The site on this (2Fe-2S) ferredoxin domain-containing protein from Acidobacteriota posed a problem of mixed chemistry. Lysine and arginine side chains lay on one part of it and carboxylates on another, with small aliphatic groups among them. A nanobody had to cover those hydrophobic groups without burying charges unpaired.

Target sequence: MTRPEKLVAHILVCAHKTCLRQGARDVAKELKQCLRENDLKRRVMLTAVDCLDQCGDGPLAVVYPDGVWYGDLEVEDARRIVEEHIIEGRVVRNRVLCMMRKEDVE

Starting nanobody: QVQLQESGGGLVQPGGSLRLSCAASGTTLNPRYNGWYRQAPGKERELVASIFRYDDPDYAESVEGRFTISRDNVKNTLYLQMNSLKPEDTAMYYCRDHATKSWGQGTQVTVSS

In silico complex, binder last:
């Protein structure tokens, strides 16, 4: 049973057909695998969502509550999101499309 | 180089308490993701307690209410307070720093009458 109050992050992955043609399935699979490997399944929710209105910039993922939108993701970037962003708190800067908050450039 | 050193294990009677420590060097535990795992003979290693940034803990159902994970950021040390110990808690206990993928060498906890 998911305990929302125990989540440290919620990752949204675009599963719209455009993103799927760009490889979103493999990115989502790697995200899920990396979360499992780090025992984060109870702490990080991964949700496949429909169009995020960023067609052409996929594969896309958004990490909340930080509000970081990632694009042009490759499979290795999925691992970096979990290891660097989620675990260490360091944004994967070379894949950022935008940040909803302009605070954290560490 | 990263080192994690567990201590505080031992032999206790059912109902007893122990406090495990994991002293870290070559890395900073806070604000990262750390955990205590245990492995009994013939069983898989299992996550017992974890702590995330903002000192946000979570526990396996089998130990919730009896164990408390904490972290001393000044001493760079992870703790596991183990109360109301049961024979099924007998295991080698390991700490892990997920950021560096590091494990300690373990400390034995034996709960026996």
């Amino acid at each position: 049973m998911t305990r929302p109050e125990k989540l440290v992050a919620h990752i949204l992955v675009c599963a719209h057909k455009t993103c799927l043609r760009q490889g979103a399935r493999d990115v989502a699979k790697e995200l899920k695998q990396c979360l499992r490997e780090n025992d984060l399944k109870r702490r990080v929710m991964l949700t496949a969502v429909d169009c995020l209105d960023q067609c052409g910039d996929g594969p896309l993922a958004v990490v909340y509550p930080d509000g970081v939108w990632y694009g042009d993701l490759e499979v290795e970037d999925a691992r970096r999101i979990v290891e660097e962003h989620i675990i260490e708190g360091r944004v994967v800067r070379n894949r950022v499309l935008c940040m909803m908050r302009k605070e954290d450039v560490e | 180089q990263v080192q994690l050193q567990e201590s505080g294990g031992g032999l206790v009677q059912p109902g007893g308490s122990l406090r495990l420590s994991c002293a870290a060097s070559g890395t900073t535990l806070n604000p990262r993701y750390n955990g205590w795992y245990r492995q009994a003979p013939g069983k898989e290693r299992e996550l017992v307690a974890s702590i995330f940034r903002y000192d946000d803990p979570d526990y396996a159902e089998s130990v919730e209410g009896r164990f408390t994970i904490s972290r001393d950021n000044v001493k760079n040390t992870l703790y596991l307070q183990m109360n109301s110990l049961k024979p099924e808690d007998t295991a080698m206990y390991y700490c892990r720093d997920h950021a560096t993928k590091s494990w300690g060498q373990g400390t034995q906890v034996t709960v026996s009458s």

All structures and outcomes were computed, with effects on binding estimated in silico rather than measured. Numbering runs sequentially along each chain. Substitutions were made in the nanobody, and each mutant was compared with the parent, the best design up to that point.

## Mutant 1: F52I, D58L

In the binder's CDR2, Phe52 lay against target Val8, Leu40 and Ile86, while Asp58 paired with target Arg42 and rested on Arg43. The mutant ranked better and became the parent. Ile52 kept only the contact with Val8, and Leu58 lay along target Lys6, Arg42 and Arg43. Packing on those long side chains may have offset the salt bridges lost from binder positions 56 and 58, though neither substitution was tested alone.

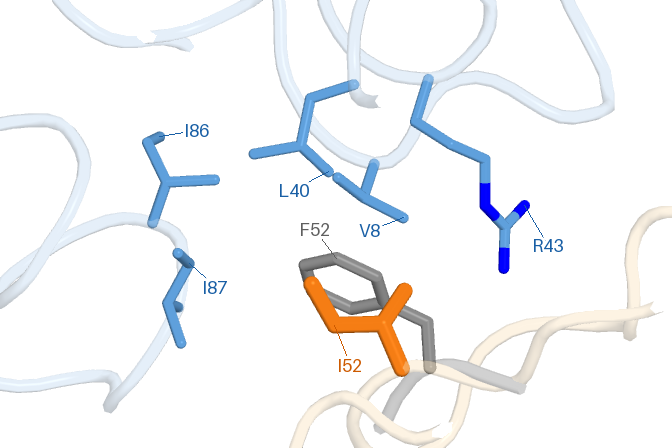
F52I near target Val8, Leu40 and Ile86, with the old side chain gray, the new one orange and target residues blue. The close-ups each come from a single predicted structure, whose polar contacts are dashed; only those that persist from model to model count as bonds in the text.

## Mutant 2: Y33M, Y59D

Binder Tyr33, in CDR1, hydrogen-bonded to the backbone of target Asn38 and Asp39 and covered Leu40 and Ile87; binder Tyr59 only grazed target Arg42. Predicted affinity was about unchanged, and the parent stayed. Met33 preserved the hydrophobic contacts and made a main-chain hydrogen bond to target Ile87, while Asp59's backbone bonded to Arg42, perhaps compensating for the missing hydroxyl.

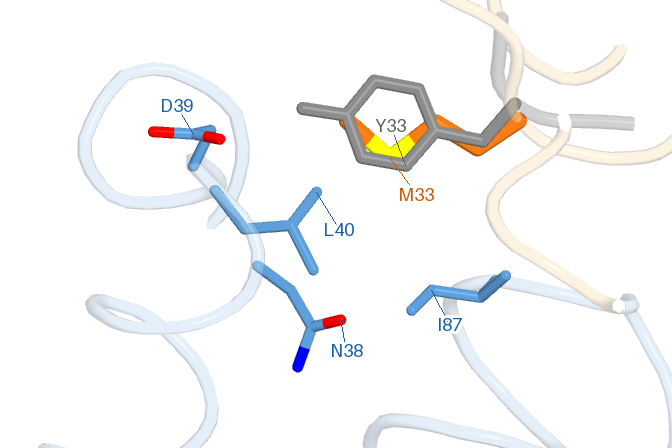
Y33M beside target Asn38, Asp39, Leu40 and Ile87.

## Mutant 3: S50W, Y59Q

Binder Ser50 and Tyr59 made glancing contact with target Arg43 and Arg42, respectively. The mutant ranked far worse, and no reliable pose emerged. An indole may have been too large for the space beside Arg43, although Y59Q could have contributed.

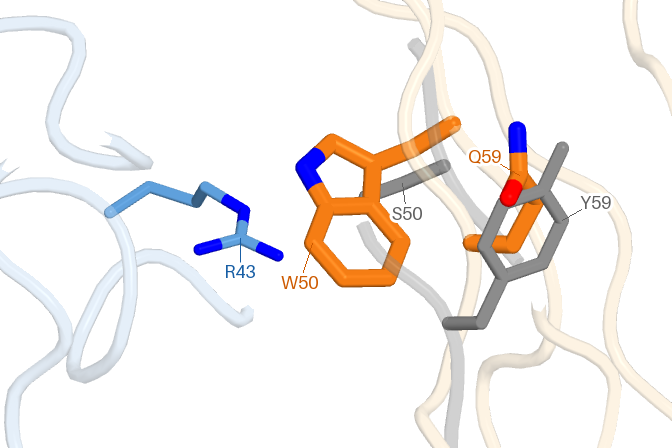
S50W and Y59Q, with target Arg43.

## Mutant 4: R53G, P57T

Binder Arg53 hydrogen-bonded to the backbone of target His85 and Ile86 and touched Gly89; Pro57's backbone bonded to target Lys6. The pair was predicted to be harmless but was not carried forward. Gly53 made no lasting contact, Thr57 kept the backbone bond, and binder Ser50 and Ile52 engaged target Arg43. Arg53's bonds thus seemed replaceable.

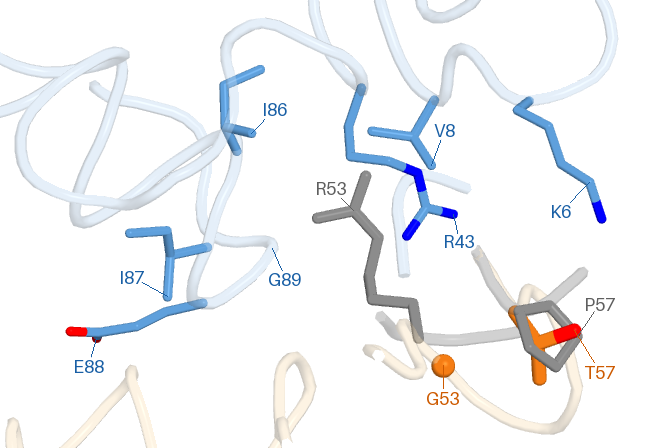
R53G and P57T near target Lys6, Arg43, Ile86 and Gly89.

## Mutant 5: D56E, L58E, H98I

Binder Asp56 bonded through its backbone to target Arg43, Leu58 covered Lys6, Arg42 and Arg43, and His98 in CDR3 touched target Asn38. The substitutions were predicted to destabilize the complex greatly, leaving the pose uncertain. Glutamates suited the basic patch in charge but may have been too long; H98I's share was unknown.

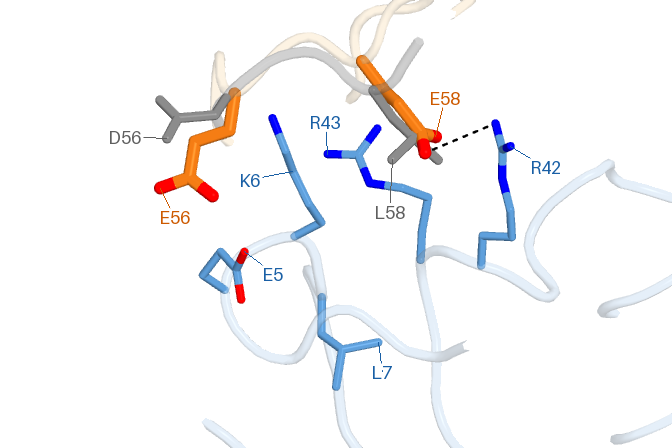
L58E and D56E near target Lys6, Arg42 and Arg43.

## Mutant 6: R32G, A99N

Binder Arg32 formed a salt bridge with target Glu88, and Ala99 brushed Ile87 and Glu88. The mutant ranked level with the parent, which was retained. Gly32 lost the bridge and Asn99 remained peripheral, suggesting that this ion pair contributed little.

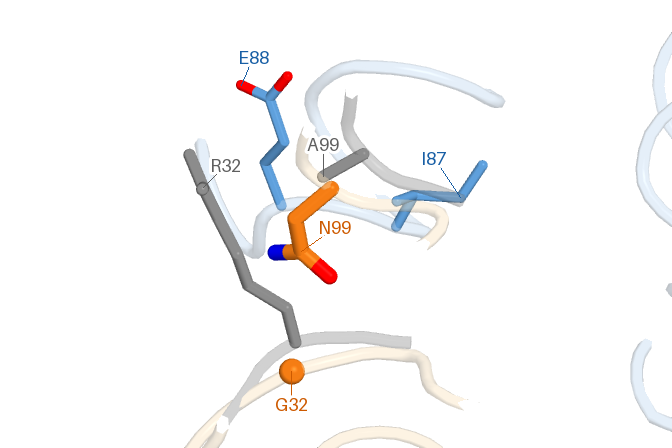
A99N and R32G beside target Ile87 and Glu88.

## Mutant 7: R32K, L58S

These substitutions replaced the binder arginine paired with target Glu88 and the leucine spanning target Lys6, Arg42 and Arg43. The result was a poorer predicted binder. Lys32 made no salt bridge, and Ser58 reached only Arg43. Since mutant 6 had tolerated losing that bridge, the reduced coverage at position 58 was the likelier cause.

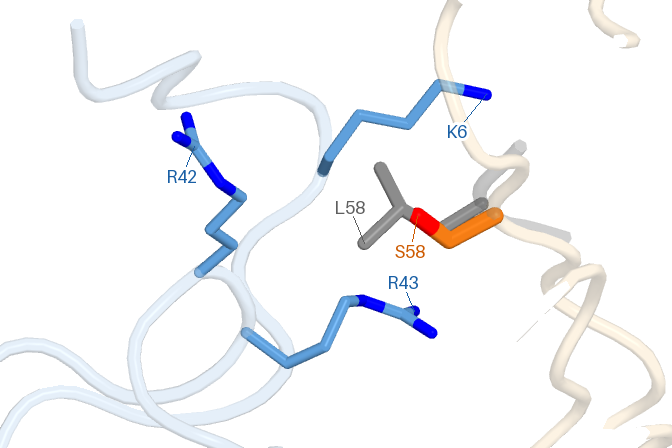
L58S facing target Lys6, Arg42 and Arg43.

## Mutant 8: P57F, L58I

Binder Pro57 held a main-chain bond to target Lys6, next to Leu58 on the basic patch. Predicted affinity was much lower, with no dependable binding mode. A bulky ring followed by a β-branched residue may have disturbed the fit of this stretch of backbone.

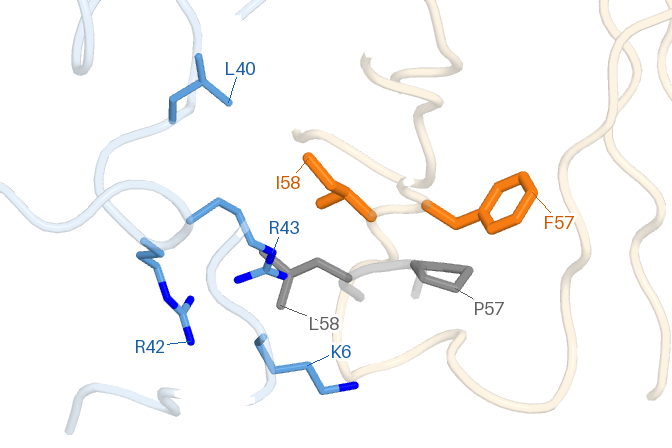
L58I and P57F near target Lys6, Arg42 and Arg43.

## Mutant 9: P57F, L58Y, Y59L

Three consecutive binder residues changed: Pro57, bonded to target Lys6; Leu58, on the basic patch; and Tyr59, at the fringe of target Arg42. The mutant ranked far worse and could not be placed with confidence. Sharing Phe57 with mutant 8 made that residue a suspect, though it was never isolated.

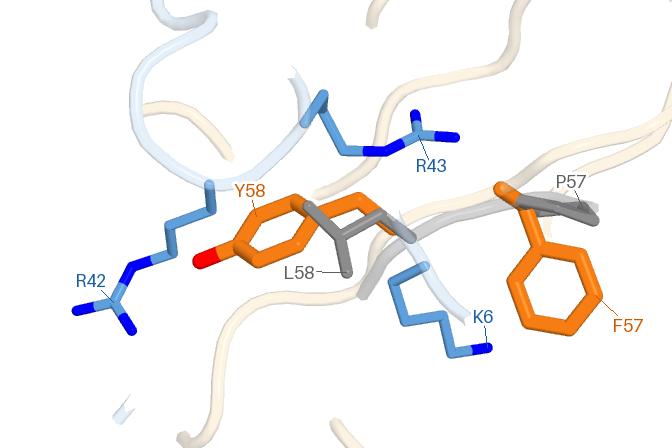
L58Y and P57F with target Lys6, Arg42 and Arg43.

## Mutant 10: Y33F, D56Y

Binder Tyr33 bonded to the main chain of target Asn38 and Asp39, and Asp56's backbone to target Arg43. The pair was predicted to be harmful. Phe33, lacking the hydroxyl, lost its hydrogen bonds and touched only target Leu40. Tyr56 kept its backbone bond and reached target Val8, but binder Pro57 let go of Lys6. Either loss could have been responsible.

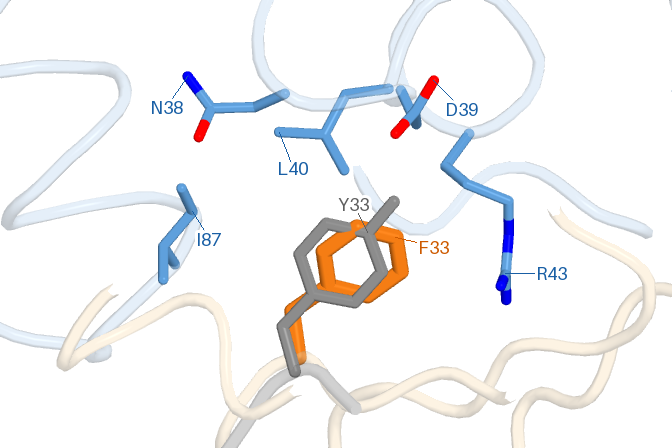
Y33F among target Asn38, Asp39, Leu40 and Ile87.

## Mutant 11: R53N, L58D

Binder Arg53 reached the backbone of target His85 and Ile86, while Leu58 lay across the basic patch. The mutant ranked worse. Asn53 found no stable partner, and Asp58 regained the bridge to target Arg42 but gave up Lys6. Binder Asp56 again paired with target Arg43, while Arg32 and Glu64 lost their bridges to target Glu88 and Arg3. The new ion pairs apparently did not repay the losses.

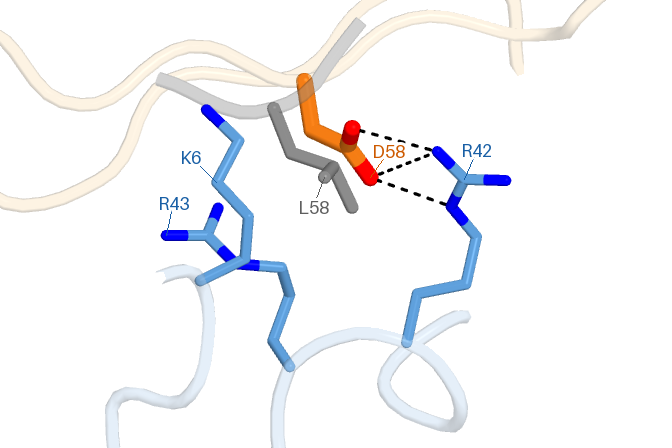
L58D beside target Lys6, Arg42 and Arg43.

## Mutant 12: R32G, Y33F, I51P

Binder Arg32 paired with target Glu88, Tyr33 bonded to Asn38 and Asp39, and Ile51 had no consistent target contact. This was a much poorer predicted binder, without a credible pose. Gly32 had been tolerated before, so suspicion fell on the lost hydroxyl and on proline, which may have disrupted the strand entering CDR2.

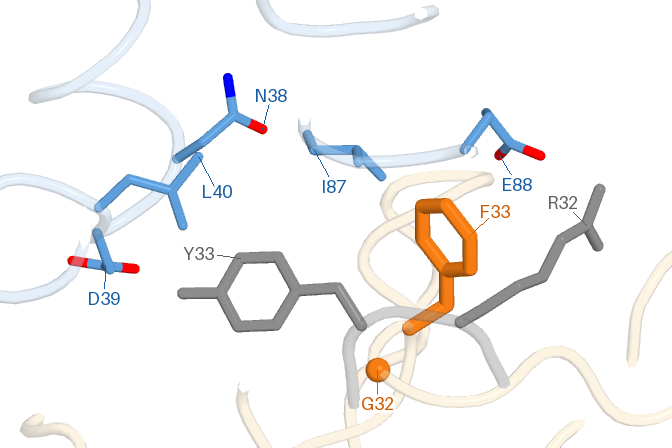
Y33F and R32G laid onto the parent's pose, near target Asn38, Asp39 and Glu88.

## Mutant 13: I51R, Y59L, A99L

Binder Ile51 made no regular contact, Tyr59 skimmed target Arg42, and Ala99 skimmed Ile87 and Glu88. The combination was predicted to be very harmful, and the pose was unresolved. Contacts did not explain this. Position 51 usually points into a nanobody's core, where arginine would fit badly.

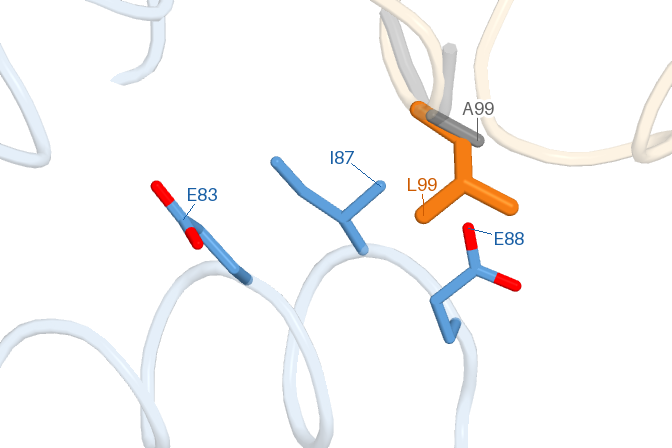
A99L laid onto the parent's pose, near target Glu83, Ile87 and Glu88.

## Mutant 14: Y33D, D55S

Binder Tyr33 covered target Leu40 and Ile87 while bonding to Asn38 and Asp39; binder Asp55 touched target Val8. Predicted affinity fell steeply, and no convincing pose remained. Aspartate at position 33 probably both removed hydrophobic cover and brought negative charge near target Asp39, though D55S was not tested separately.

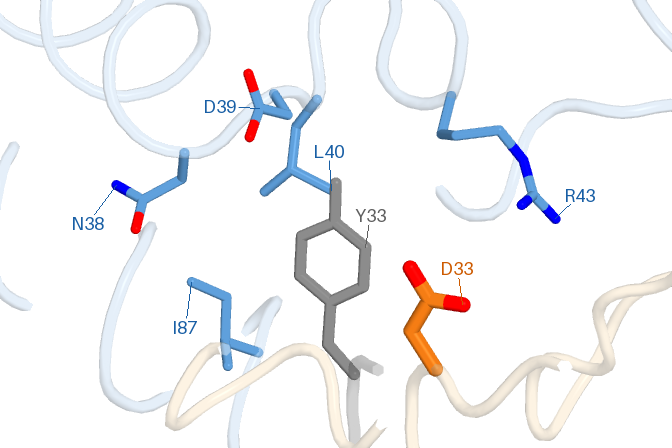
Y33D near target Asp39, Leu40 and Ile87.

## Mutant 15: N30S, D56N, L58D

Binder Asn30 had no persistent contact, Asp56's backbone bonded to target Arg43, and Leu58 spanned the basic patch. The substitutions were predicted to stabilize the complex, and all were carried into the new parent. Ser30 stayed clear of the target, and Asn56 kept the backbone bond. Asp58 now both paired with target Arg42 and packed on Lys6 and Arg43, while binder Ser50 gained a hydrogen bond to Arg43. The contrast with mutant 11 suggested that Asp58 fared better beside a neutral residue 56, although the mutants also differed at positions 30 and 53.

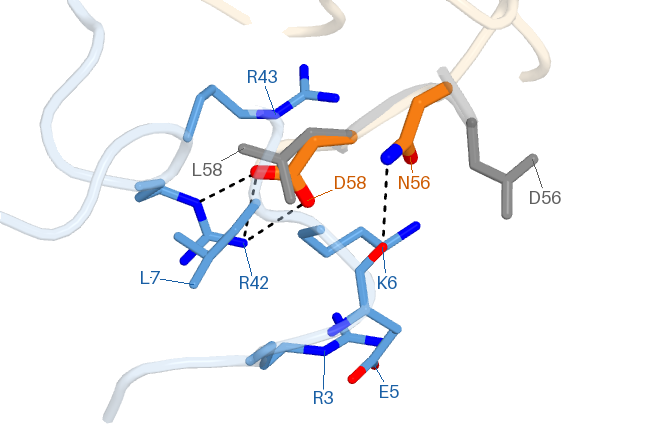
L58D and D56N near target Glu5, Lys6, Arg42 and Arg43.

## Mutant 16: Y33G, S50A

In this parent, binder Tyr33 bonded to target Asp39's backbone and covered Leu40 and Ile87, and Ser50 bonded to target Arg43. The mutant ranked far worse, lacking any well-defined pose. Removing the ring and the serine hydroxyl together presumably weakened two anchoring points at once.

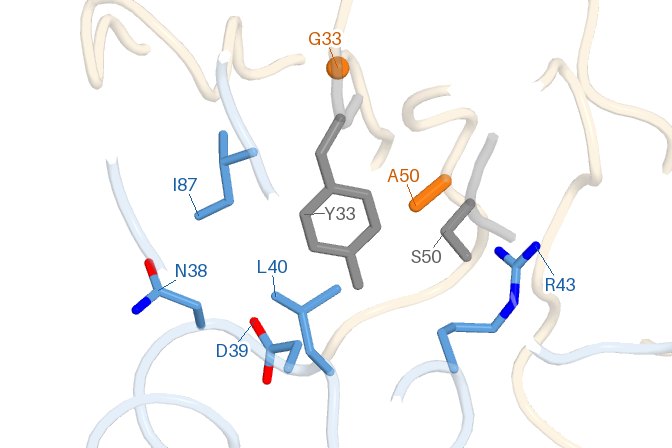
Y33G and S50A near target Asp39, Leu40, Arg43 and Ile87.

## Mutant 17: R53N, P57T

Binder Arg53 now touched target Val8 and paired with Asp66, while Pro57's backbone still bonded to Lys6. Predicted affinity was higher, and the mutant became the parent. Asn53 scarcely reached Val8, and Thr57 kept the backbone bond. The gains lay elsewhere: binder Tyr33 recovered its bond to target Asn38, Leu47 met Asp39, and Ile52 met Arg43. The nanobody may have seated more closely, but because R53N had also featured in the poorer mutant 11, the benefit seemed to depend on context.

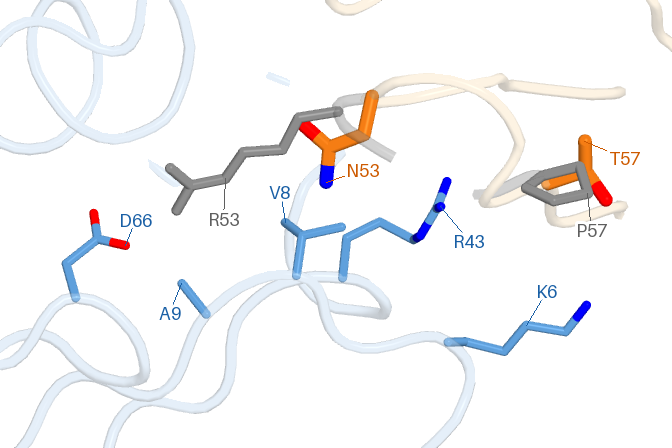
R53N and P57T near target Lys6, Val8, Arg43 and Asp66.

## Mutant 18: N56K, Y59L

Binder Asn56 bonded to target Glu5's backbone, packed on Lys6 and Val8, and held Arg43 through both side chain and main chain; Tyr59 lay at the edge of target Arg42. The mutant was a far poorer predicted binder. Lys56 kept the Glu5, Val8 and main-chain contacts but lost Lys6 and the side-chain bond to Arg43, and binder Leu47 and Ile52 lost their new packing. Repulsion from the basic patch was plausible. Leu59 remained marginal, yet every mutant carrying it had ranked far worse, so it could have contributed.

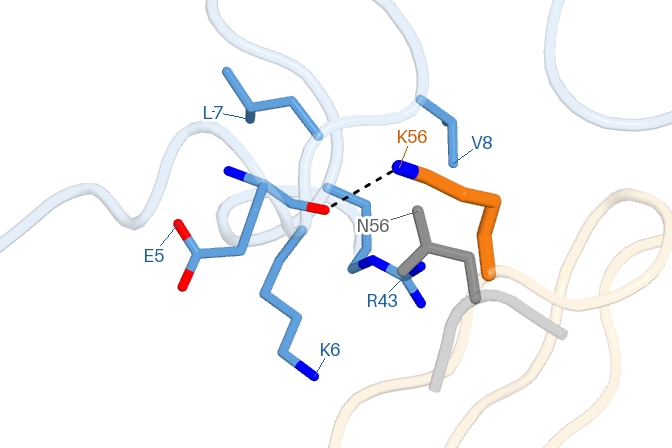
N56K among target Glu5, Lys6, Val8 and Arg43.

## What the predictions favored

Mutant 17 was the best design overall. It carried N30S, F52I, R53N, D56N and P57T, ranked far better than the start, and had a confidently predicted interface.

Final nanobody: QVQLQESGGGLVQPGGSLRLSCAASGTTLSPRYNGWYRQAPGKERELVASIINYDNTDYAESVEGRFTISRDNVKNTLYLQMNSLKPEDTAMYYCRDHATKSWGQGTQVTVSS

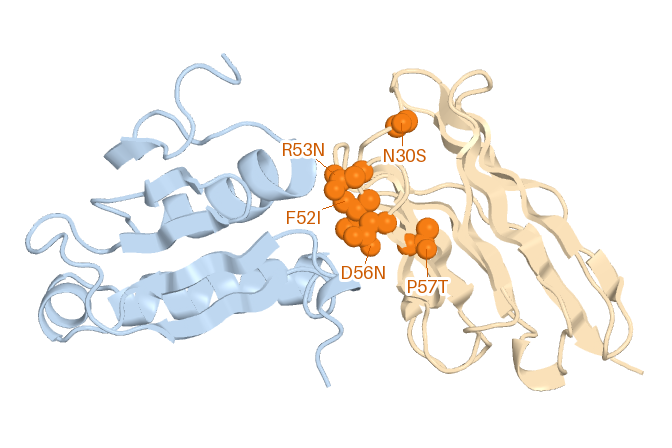
The final complex, with the target pale blue, the binder pale orange and side chains that differ from the start as orange spheres.

The predictions favored a compact CDR2 against the target's Lys6, Arg42 and Arg43. On the binder, that meant a small hydroxyl at position 50, an aliphatic side chain at 52 against target Val8, a neutral amide at 56, a backbone at 57 able to bond to Lys6, and aspartate at 58, with leucine an alternative in the earlier parent.

Binder position 33 called for hydrophobic cover over target Leu40, with tyrosine also bonding to the neighboring backbone; methionine was tolerated in one pairing. Framework Tyr37 and Leu47 met target Asp39, and binder Lys101 paired with target Glu83, though none of these was varied. The binder's arginines at 32 and 53 appeared dispensable.

Judging from combined substitutions, the things to avoid were large aromatics at binder positions 50 and 57, proline or arginine at 51, glycine, aspartate or phenylalanine at 33, lysine at 56, and leucine at 59.